A binder at this site on an actinomycete peptidase inhibitor of family I36 had to satisfy two kinds of chemistry at once. Loops rich in glycine and asparagine offered backbone and side-chain amides for hydrogen bonding, while aromatic and aliphatic side chains among them offered nonpolar surface to cover. The starting binder was an antibody Fv. None of these designs was made or assayed, and all structures and effects on binding were predicted.

Target sequence: MRFKKIAAAGAVVAATLAGTVATSGSAQAAGHNGVCEVDEMCMYWGGNLTGSFHDYFYSTSDFGSDVFLSAGSGKGERVKNNSASAYNRWSLLGHVYYNENFSGPRDDVPAYSWINLVKAWNDNASFNWG

Starting Fv: VH: QVQLVQSGAEVKKPGSSVKVSCKASGYTFTDYAISWVRQAPGQGLEWIGGIVTAYDLPNYNAKFQGRVTITVDKSTTTAYMELSSLRSEDTAVYFCARDPPNPKSKDKGVWGQGTTVTVSS VL: DIQMTQSPSSLSASVGDRVTITCKASQSIYKKVAWYQQKPGKAPKFLIYAASYLQSGVPDRFSGSGSGTDFTLTISSLQPEDFATYFCQQFANTPYTFGQGTKLEIK

Predicted structure:
């Protein structure tokens, strides 16, 4: 199964647990709301967590046309092939990949940690949890 | 105009500490990290460490771990580097710098003017 | 630690000459290299970021190239104001190490 952003969003899960998800907050809004929240991976435009970011709750097989959302330099620019650092605010290891669909050279982002990208630096196409 | 202005020269005795300041102006301080680099007389450049200003997240060259502390004061847009247990080998010019954040950006890197620290008996 | 080795350590050249300075990393640093110019008594100045991106205000006679372990700074037509020491720096892994420098003297 190819996990496009729609597939992850299709997990909104959505409808069957709407009330339950609503009690835990708006998962879709929280995941792409320009706030780097607990349990998210945040992809930053600049190195050392500088500039604008896009926050992700789910693994993302293709950054696609996603743009940086938060205030700061780089806001509105594409996340894909244009990210310099990442902040992992979840308890699982994250992986940022050079290619779509979790393939190619990758940078590992330890739980509750941040890194400057190296292998996928400004050539990032996907990320997953794992 | 983006500027990093550093504190003045210091003469210190071995075993003491020095704290160098780096006042940033002309940009949003929390949008950029600050790096610290030193240069001994007639020598090359050595990276000491840096700090993610937005989150107060320092990182250090392991060579200086335990002797260096890098901090920021967001209210005065000032970064600090404190080096303790000074030795004569720590005699150098100490620079702060703001690195370019993204290669596809026109935001340029900037260096402070340097602070001379002399450690002598 | 990643070691950065510059060549040559020093050189003399005439105005108008093409000058090439190289930097070799002890392991792949992809394109995570910067080049700096430092004149006596002054702070370093950013020239090139990410191997090839010319910083704002730097003359276009300066260029950079390379990927992996081998990197080059080129000055296409040397000018008198290019008398300086040049450094490379890797920023792939901490500590972000510098090359030892190349002193360029104008004949």
């Amino acid at each position: 199964m190819r996990f496009k952003k729609i597939a992850a969003a299709g997990a909104v899960v959505a409808a069957t647990l709407a009330g339950t998800v609503a009690t835990s907050g708006s998962a879709q809004a929280a995941g792409h709301n320009g706030v780097c929240e607990v349990d998210e991976m945040c992809m930053y435009w600049g190195g050392n967590l500088t500039g604008s970011f896009h926050d992700y709750f789910y693994s993302t097989s293709d950054f696609g046309s996603d743009v940086f959302l938060s205030a700061g330099s780089g806001k509105g620019e594409r996340v894909k092939n244009n990210s310099a650092s990442a902040y992992n605010r979840w308890s699982l290891l994250g992986h940022v990949y050079y290619n779509e669909n979790f393939s190619g050279p990758r940078d590992d982002v330890p739980a509750y940690s941040w890194i400057n990208l190296v292998k996928a630096w400004n050539d990032n196409a996907s990320f997953n949890w794992g | 105009q983006v500027q990093l202005v550093q504190s003045g020269a210091e003469v210190k005795k071995p075993g003491s500490s020095v704290k160098v300041s780096c006042k940033a102006s002309g940009y949003t301080f929390t949008d950029y990290a600050i790096s610290w680099v030193r240069q001994a007389p007639g020598q090359g450049l050595e990276w000491i460490g840096g700090i993610v200003t937005a989150y107060d997240l320092p990182n250090y060259n392991a060579k200086f771990q335990g002797r260096v502390t890098i901090t920021v004061d967001k209210s005065t847009t000032t970064a600090y580097m404190e080096l303790s247990s000074l030795r004569s080998e720590d005699t150098a010019v100490y620079f702060c710098a703001r690195d370019p954040p993204n290669p596809k950006s026109k935001d340029k890197g900037v260096w402070g003017q340097g602070t001379t620290v002399t450690v002598s008996s | 630690d990643i070691q950065m080795t510059q060549s040559p350590s020093s050189l003399s050249a005439s105005v108008g000459d093409r000058v090439t300075i190289t930097c070799k990393a002890s392991q792949s640093i992809y394109k995570k290299v910067a080049w700096y110019q430092q004149k006596p008594g002054k702070a370093p100045k950013f020239l090139i970021y990410a191997a090839s991106y010319l910083q704002s205000g730097v003359p276009d006679r300066f260029s950079g190239s390379g990927s992996g372990t081998d990197f080059t700074l080129t000055i296409s037509s040397l000018q008198p104001e290019d008398f300086a020491t040049y450094f490379c720096q890797q920023f792939a892994n901490t500590p972000y190490t510098f090359g030892q420098g190349t002193k360029l003297e104008i004949k």

Numbering is sequential along each chain and follows no antibody scheme. Binder residues are marked VH or VL, and unmarked residues belong to the target. Each step made one swap in the parent, the best design up to that point.

## Step 1: VH position 101

Swapping P to L at position 101 of VH sent computed binding sharply down. In CDR-H3, the proline had rested against target W45 while its backbone hydrogen-bonded to that of G47. The leucine variant could not be placed reliably on the target, so its contacts were unknown. A longer, branched side chain may have been too bulky beside this loop.

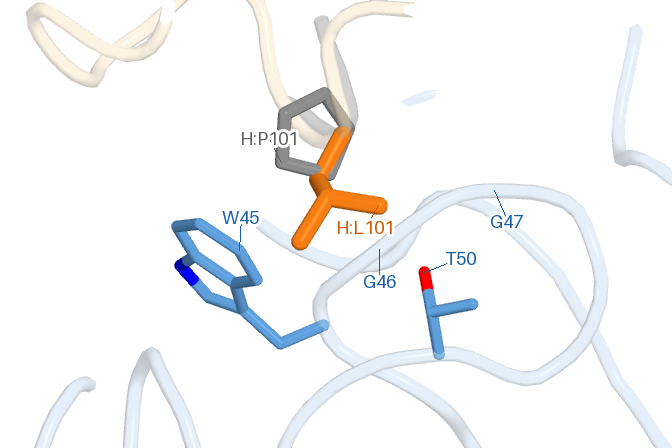
P to L at VH position 101, with the old side chain in gray, the new one in orange and target W45, G46, G47 and T50 in blue. Each close-up shows one of several predicted models, with close polar atoms joined by dashes; the text goes by what most predictions agree on, which may be fewer bonds.

## Step 2: VL position 30

With Y to N at position 30 of VL, predicted binding was essentially unchanged. The CDR-L1 tyrosine had lain against V118 and K119, whereas asparagine hydrogen-bonded to the backbone of V118. Elsewhere, VH N102 lost hydrogen bonds to N82 and N122, and VH P103 lost contact with N122. The new bond may have offset these losses, but the parent was kept.

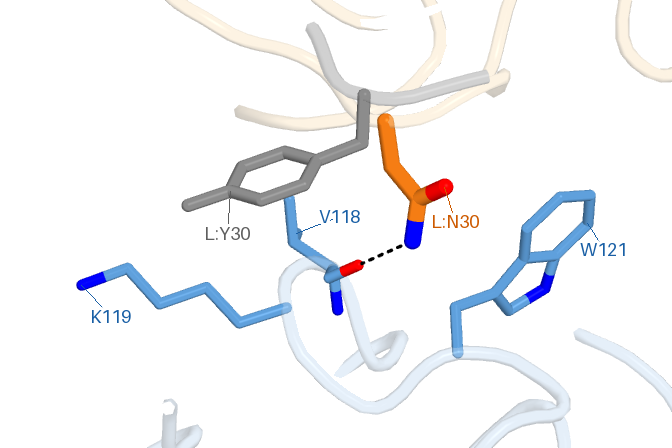
Y to N at VL position 30, beside target V118, K119 and W121.

## Step 3: VL position 91

The swap of F to L at position 91 of VL ranked about level with the parent and was not adopted. The CDR-L3 phenylalanine had been one of several residues around W121. Leucine made no lasting contact with the target, although neighbouring VL A92 now met V118. The ring therefore seemed dispensable in this setting.

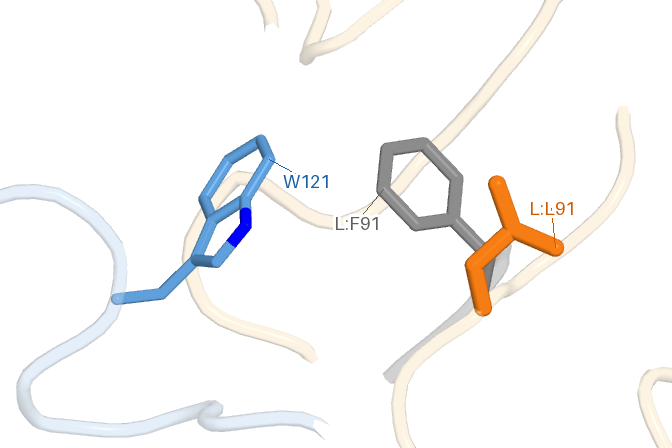
F to L at VL position 91, shown with target W121.

## Step 4: VH position 102

Changing N to I at position 102 of VH was predicted to diminish binding. This CDR-H3 asparagine had sat against W45 and formed hydrogen bonds with the W45 backbone, N82 and N122. No dependable binding arrangement emerged for the variant. Isoleucine has no side-chain donor or acceptor, so loss of that polar network was a likely cause.

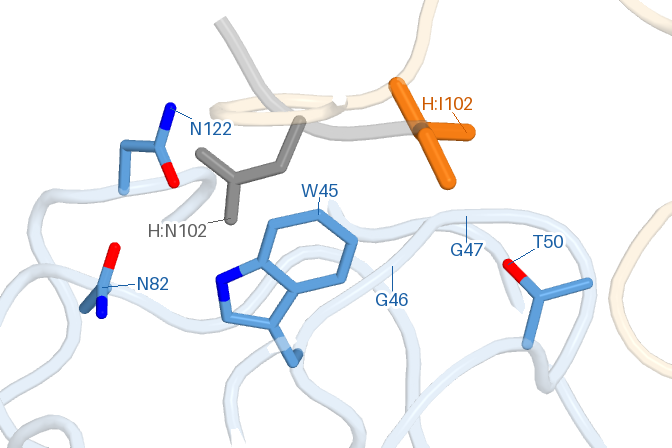
N to I at VH position 102, among target W45, G46, G47, T50, N82 and N122.

## Step 5: VL position 93

Computed binding held steady after N to S at position 93 of VL. The asparagine, in CDR-L3, had only grazed V118, and serine had no persistent partner on the target. Exchanging small polar residues at the rim apparently mattered little, and the parent stayed.

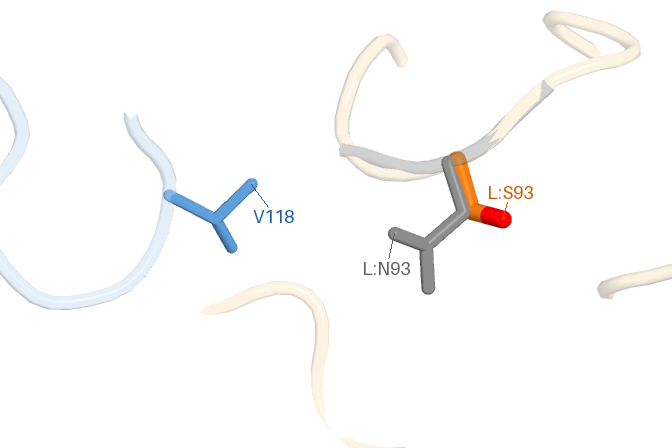
N to S at VL position 93, near target V118.

## Step 6: VL position 32

The variant with K to Y at position 32 of VL came out far behind in the prediction. The CDR-L1 lysine had done two jobs, lying along V118 and W121 and donating a hydrogen bond to the backbone of L117. A flexible hydrocarbon chain tipped with an amine suits that combination. A rigid ring probably could not follow the same path, though the modelled complex was too uncertain to show this.

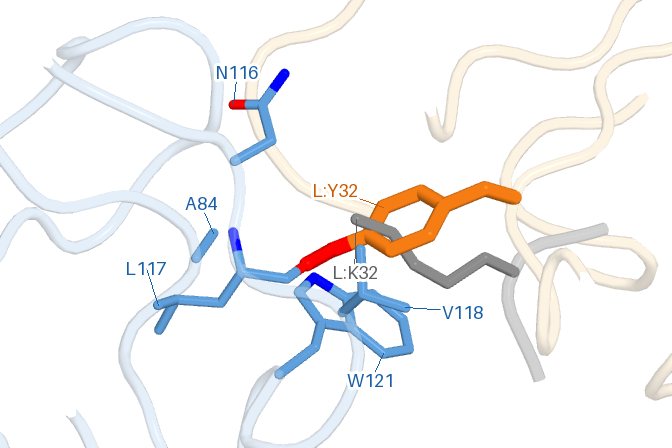
K to Y at VL position 32, with target A84, N116, L117, V118 and W121.

## Step 7: VH position 32

Predicted binding was reduced by Y to S at position 32 of VH. The CDR-H1 tyrosine had only brushed T50 and S73. Serine kept a marginal contact with T50, and VL A92 gained one with V118. These small changes did not explain the drop; the ring may have helped support its own loop.

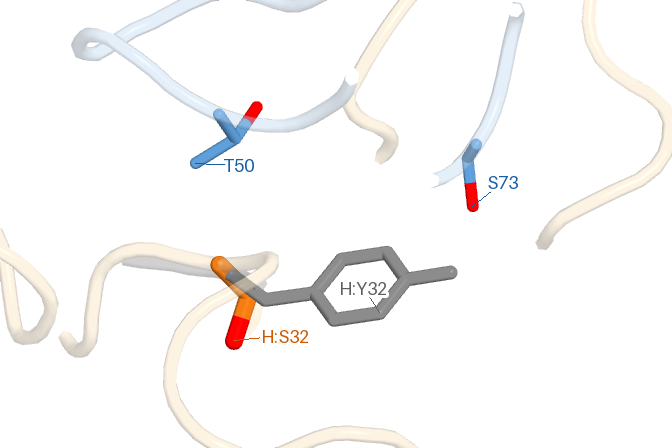
Y to S at VH position 32, alongside target T50 and S73.

## Step 8: VH position 52

Swapping V to S at position 52 of VH sent computed binding sharply up. Valine, in CDR-H2, had touched N48, L49 and W114. Serine stayed against N48 alone and added a hydrogen bond to its backbone. VH D31 also gained a backbone hydrogen bond to T50 and contacts with G51 and G72, while VH P101 lost its backbone bond to G47.

The small hydroxyl side chain plausibly satisfied a target backbone group and let CDR-H1 settle closer. This variant became the parent.

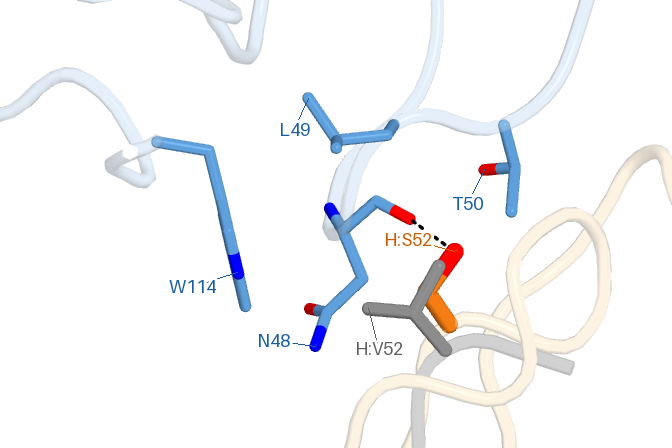
V to S at VH position 52, with target N48, L49, T50 and W114.

## Step 9: VL position 30

The swap of Y to E at position 30 of VL ranked worse than the parent. Glutamate kept the tyrosine's contact with V118 but lost the one with K119, forming no salt bridge despite their opposite charges. Next door, VL K31 lost its contact with W121 and its salt bridge to D123. Since neutral asparagine had been tolerated in the earlier parent, the negative charge seemed a likelier cause than the missing ring.

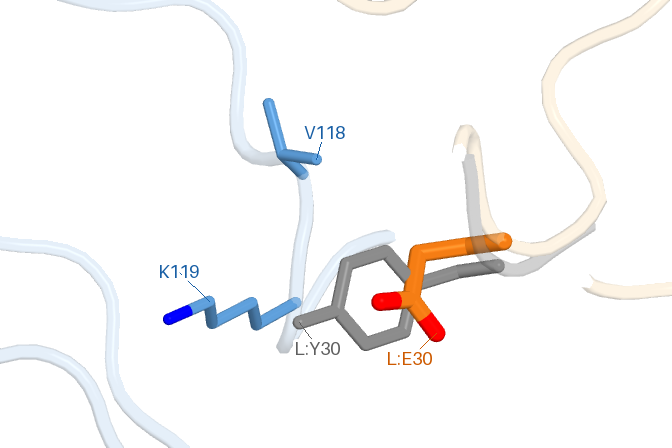
Y to E at VL position 30, next to target V118 and K119.

## Step 10: VH position 101

Changing P to G at position 101 of VH left predicted binding about the same. Proline had leaned on W45 in this parent, and glycine held no regular contact with the target. Neither that contact nor proline's rigidity thus appeared essential, which supported bulk as the trouble with leucine in step 1. Proline was retained.

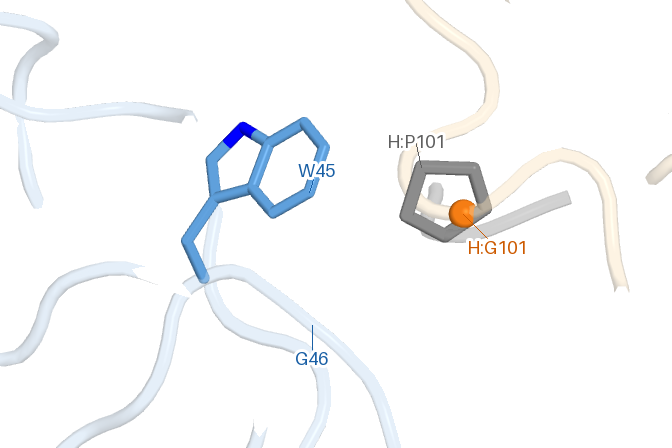
P to G at VH position 101, beside target W45 and G46.

## Step 11: VH position 55

A swap of Y to W at position 55 of VH was predicted to boost binding. The CDR-H2 tyrosine had nestled against Y44, L49 and Y87, with a hydrogen bond to Y44. Tryptophan also bonded to Y44 and covered L49 and Y87, but extended to C36 and R89. In addition, VH L57 met Y87, and VH P101 regained its backbone bond to G47.

The indole probably suited this patch by offering a broader face while still carrying a hydrogen-bond donor. The swap joined VH S52 in the new parent.

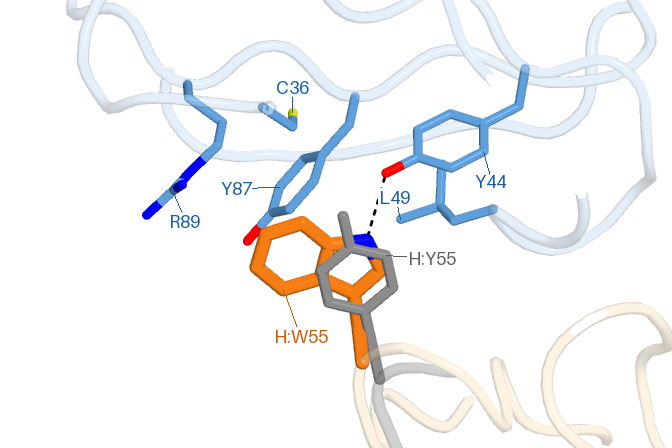
Y to W at VH position 55, among target C36, Y44, L49, Y87 and R89.

## Step 12: VL position 49

The variant with Y to F at position 49 of VL came out roughly even in the prediction. Either ring at this framework position lay against W121, suggesting that the hydroxyl added little. The parent kept its tyrosine.

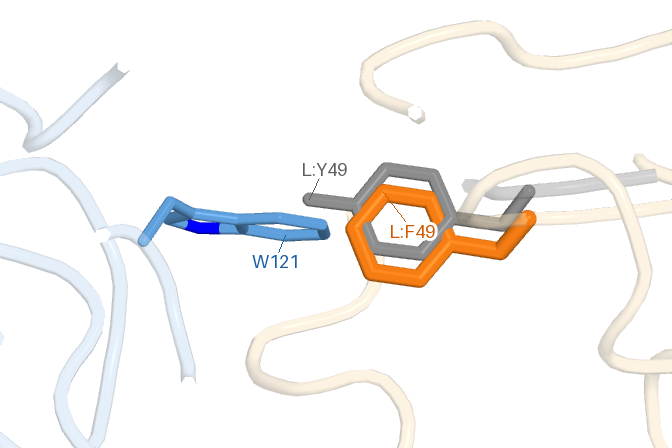
Y to F at VL position 49, shown with target W121.

## Step 13: VH position 52

Computed binding went far down with S to M at position 52 of VH. Methionine reached F3, N48, L49 and W114 but gave up serine's hydrogen bond to the N48 backbone. VH D31 also lost the contacts with T50, G51 and G72 gained in step 8. As with valine, wider nonpolar contact here seemed a poor trade for the hydrogen bond and the close approach of CDR-H1. Serine stayed.

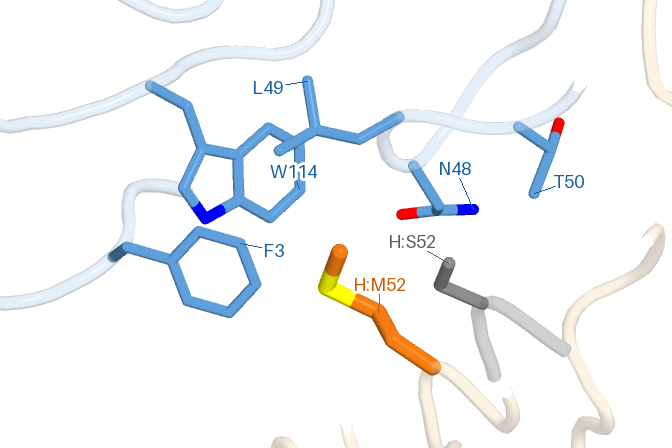
S to M at VH position 52, with target F3, N48, L49, T50 and W114.

## Step 14: VH position 55

With W to F at position 55 of VH, the design ranked worse. Phenylalanine touched Y44, L49 and Y87, but could not hydrogen-bond to Y44 and no longer reached C36 or R89. Contacts of VH L57 with Y87 and VH N59 with W114 also disappeared. Ring size and the donor changed together, so either or both could have accounted for the loss.

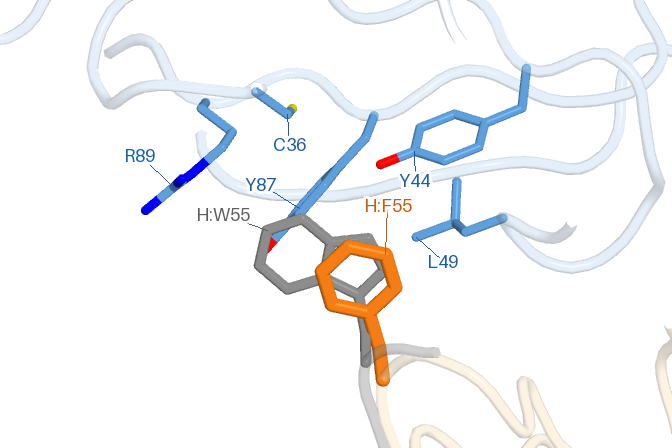
W to F at VH position 55, among target C36, Y44, L49, Y87 and R89.

## The resulting design and what the target favored

The best design carried two VH swaps, V to S at position 52 and Y to W at position 55. It ranked far better than the starting Fv, and its interface was predicted with confidence.

Final Fv: VH: QVQLVQSGAEVKKPGSSVKVSCKASGYTFTDYAISWVRQAPGQGLEWIGGISTAWDLPNYNAKFQGRVTITVDKSTTTAYMELSSLRSEDTAVYFCARDPPNPKSKDKGVWGQGTTVTVSS VL: DIQMTQSPSSLSASVGDRVTITCKASQSIYKKVAWYQQKPGKAPKFLIYAASYLQSGVPDRFSGSGSGTDFTLTISSLQPEDFATYFCQQFANTPYTFGQGTKLEIK

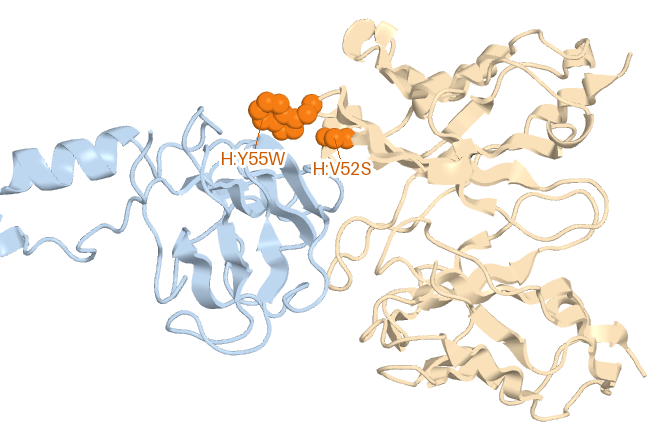
The whole final complex, with the target in pale blue, the binder in pale orange and the changed side chains, VH S52 and VH W55, as orange spheres.

The predictions favored side chains that combined a close fit with a hydrogen bond. In CDR-H2, that meant a small hydroxyl residue at VH 52 for the N48 backbone, and a broad aromatic with a donor at VH 55 for the patch around Y44, L49 and Y87. They also favored keeping the amide of VH N102 among W45, N82 and N122, and the flexible VL K32 along L117, V118 and W121. VH Y32 was preferred to serine despite its sparse contacts.

There was more latitude elsewhere: asparagine at VL 30, phenylalanine at VL 49, leucine at VL 91, serine at VL 93 and glycine at VH 101 were each tolerated singly. The choices to avoid, by these predictions, were valine or methionine at VH 52, phenylalanine at VH 55, leucine at VH 101, isoleucine at VH 102, tyrosine at VL 32 and glutamate at VL 30.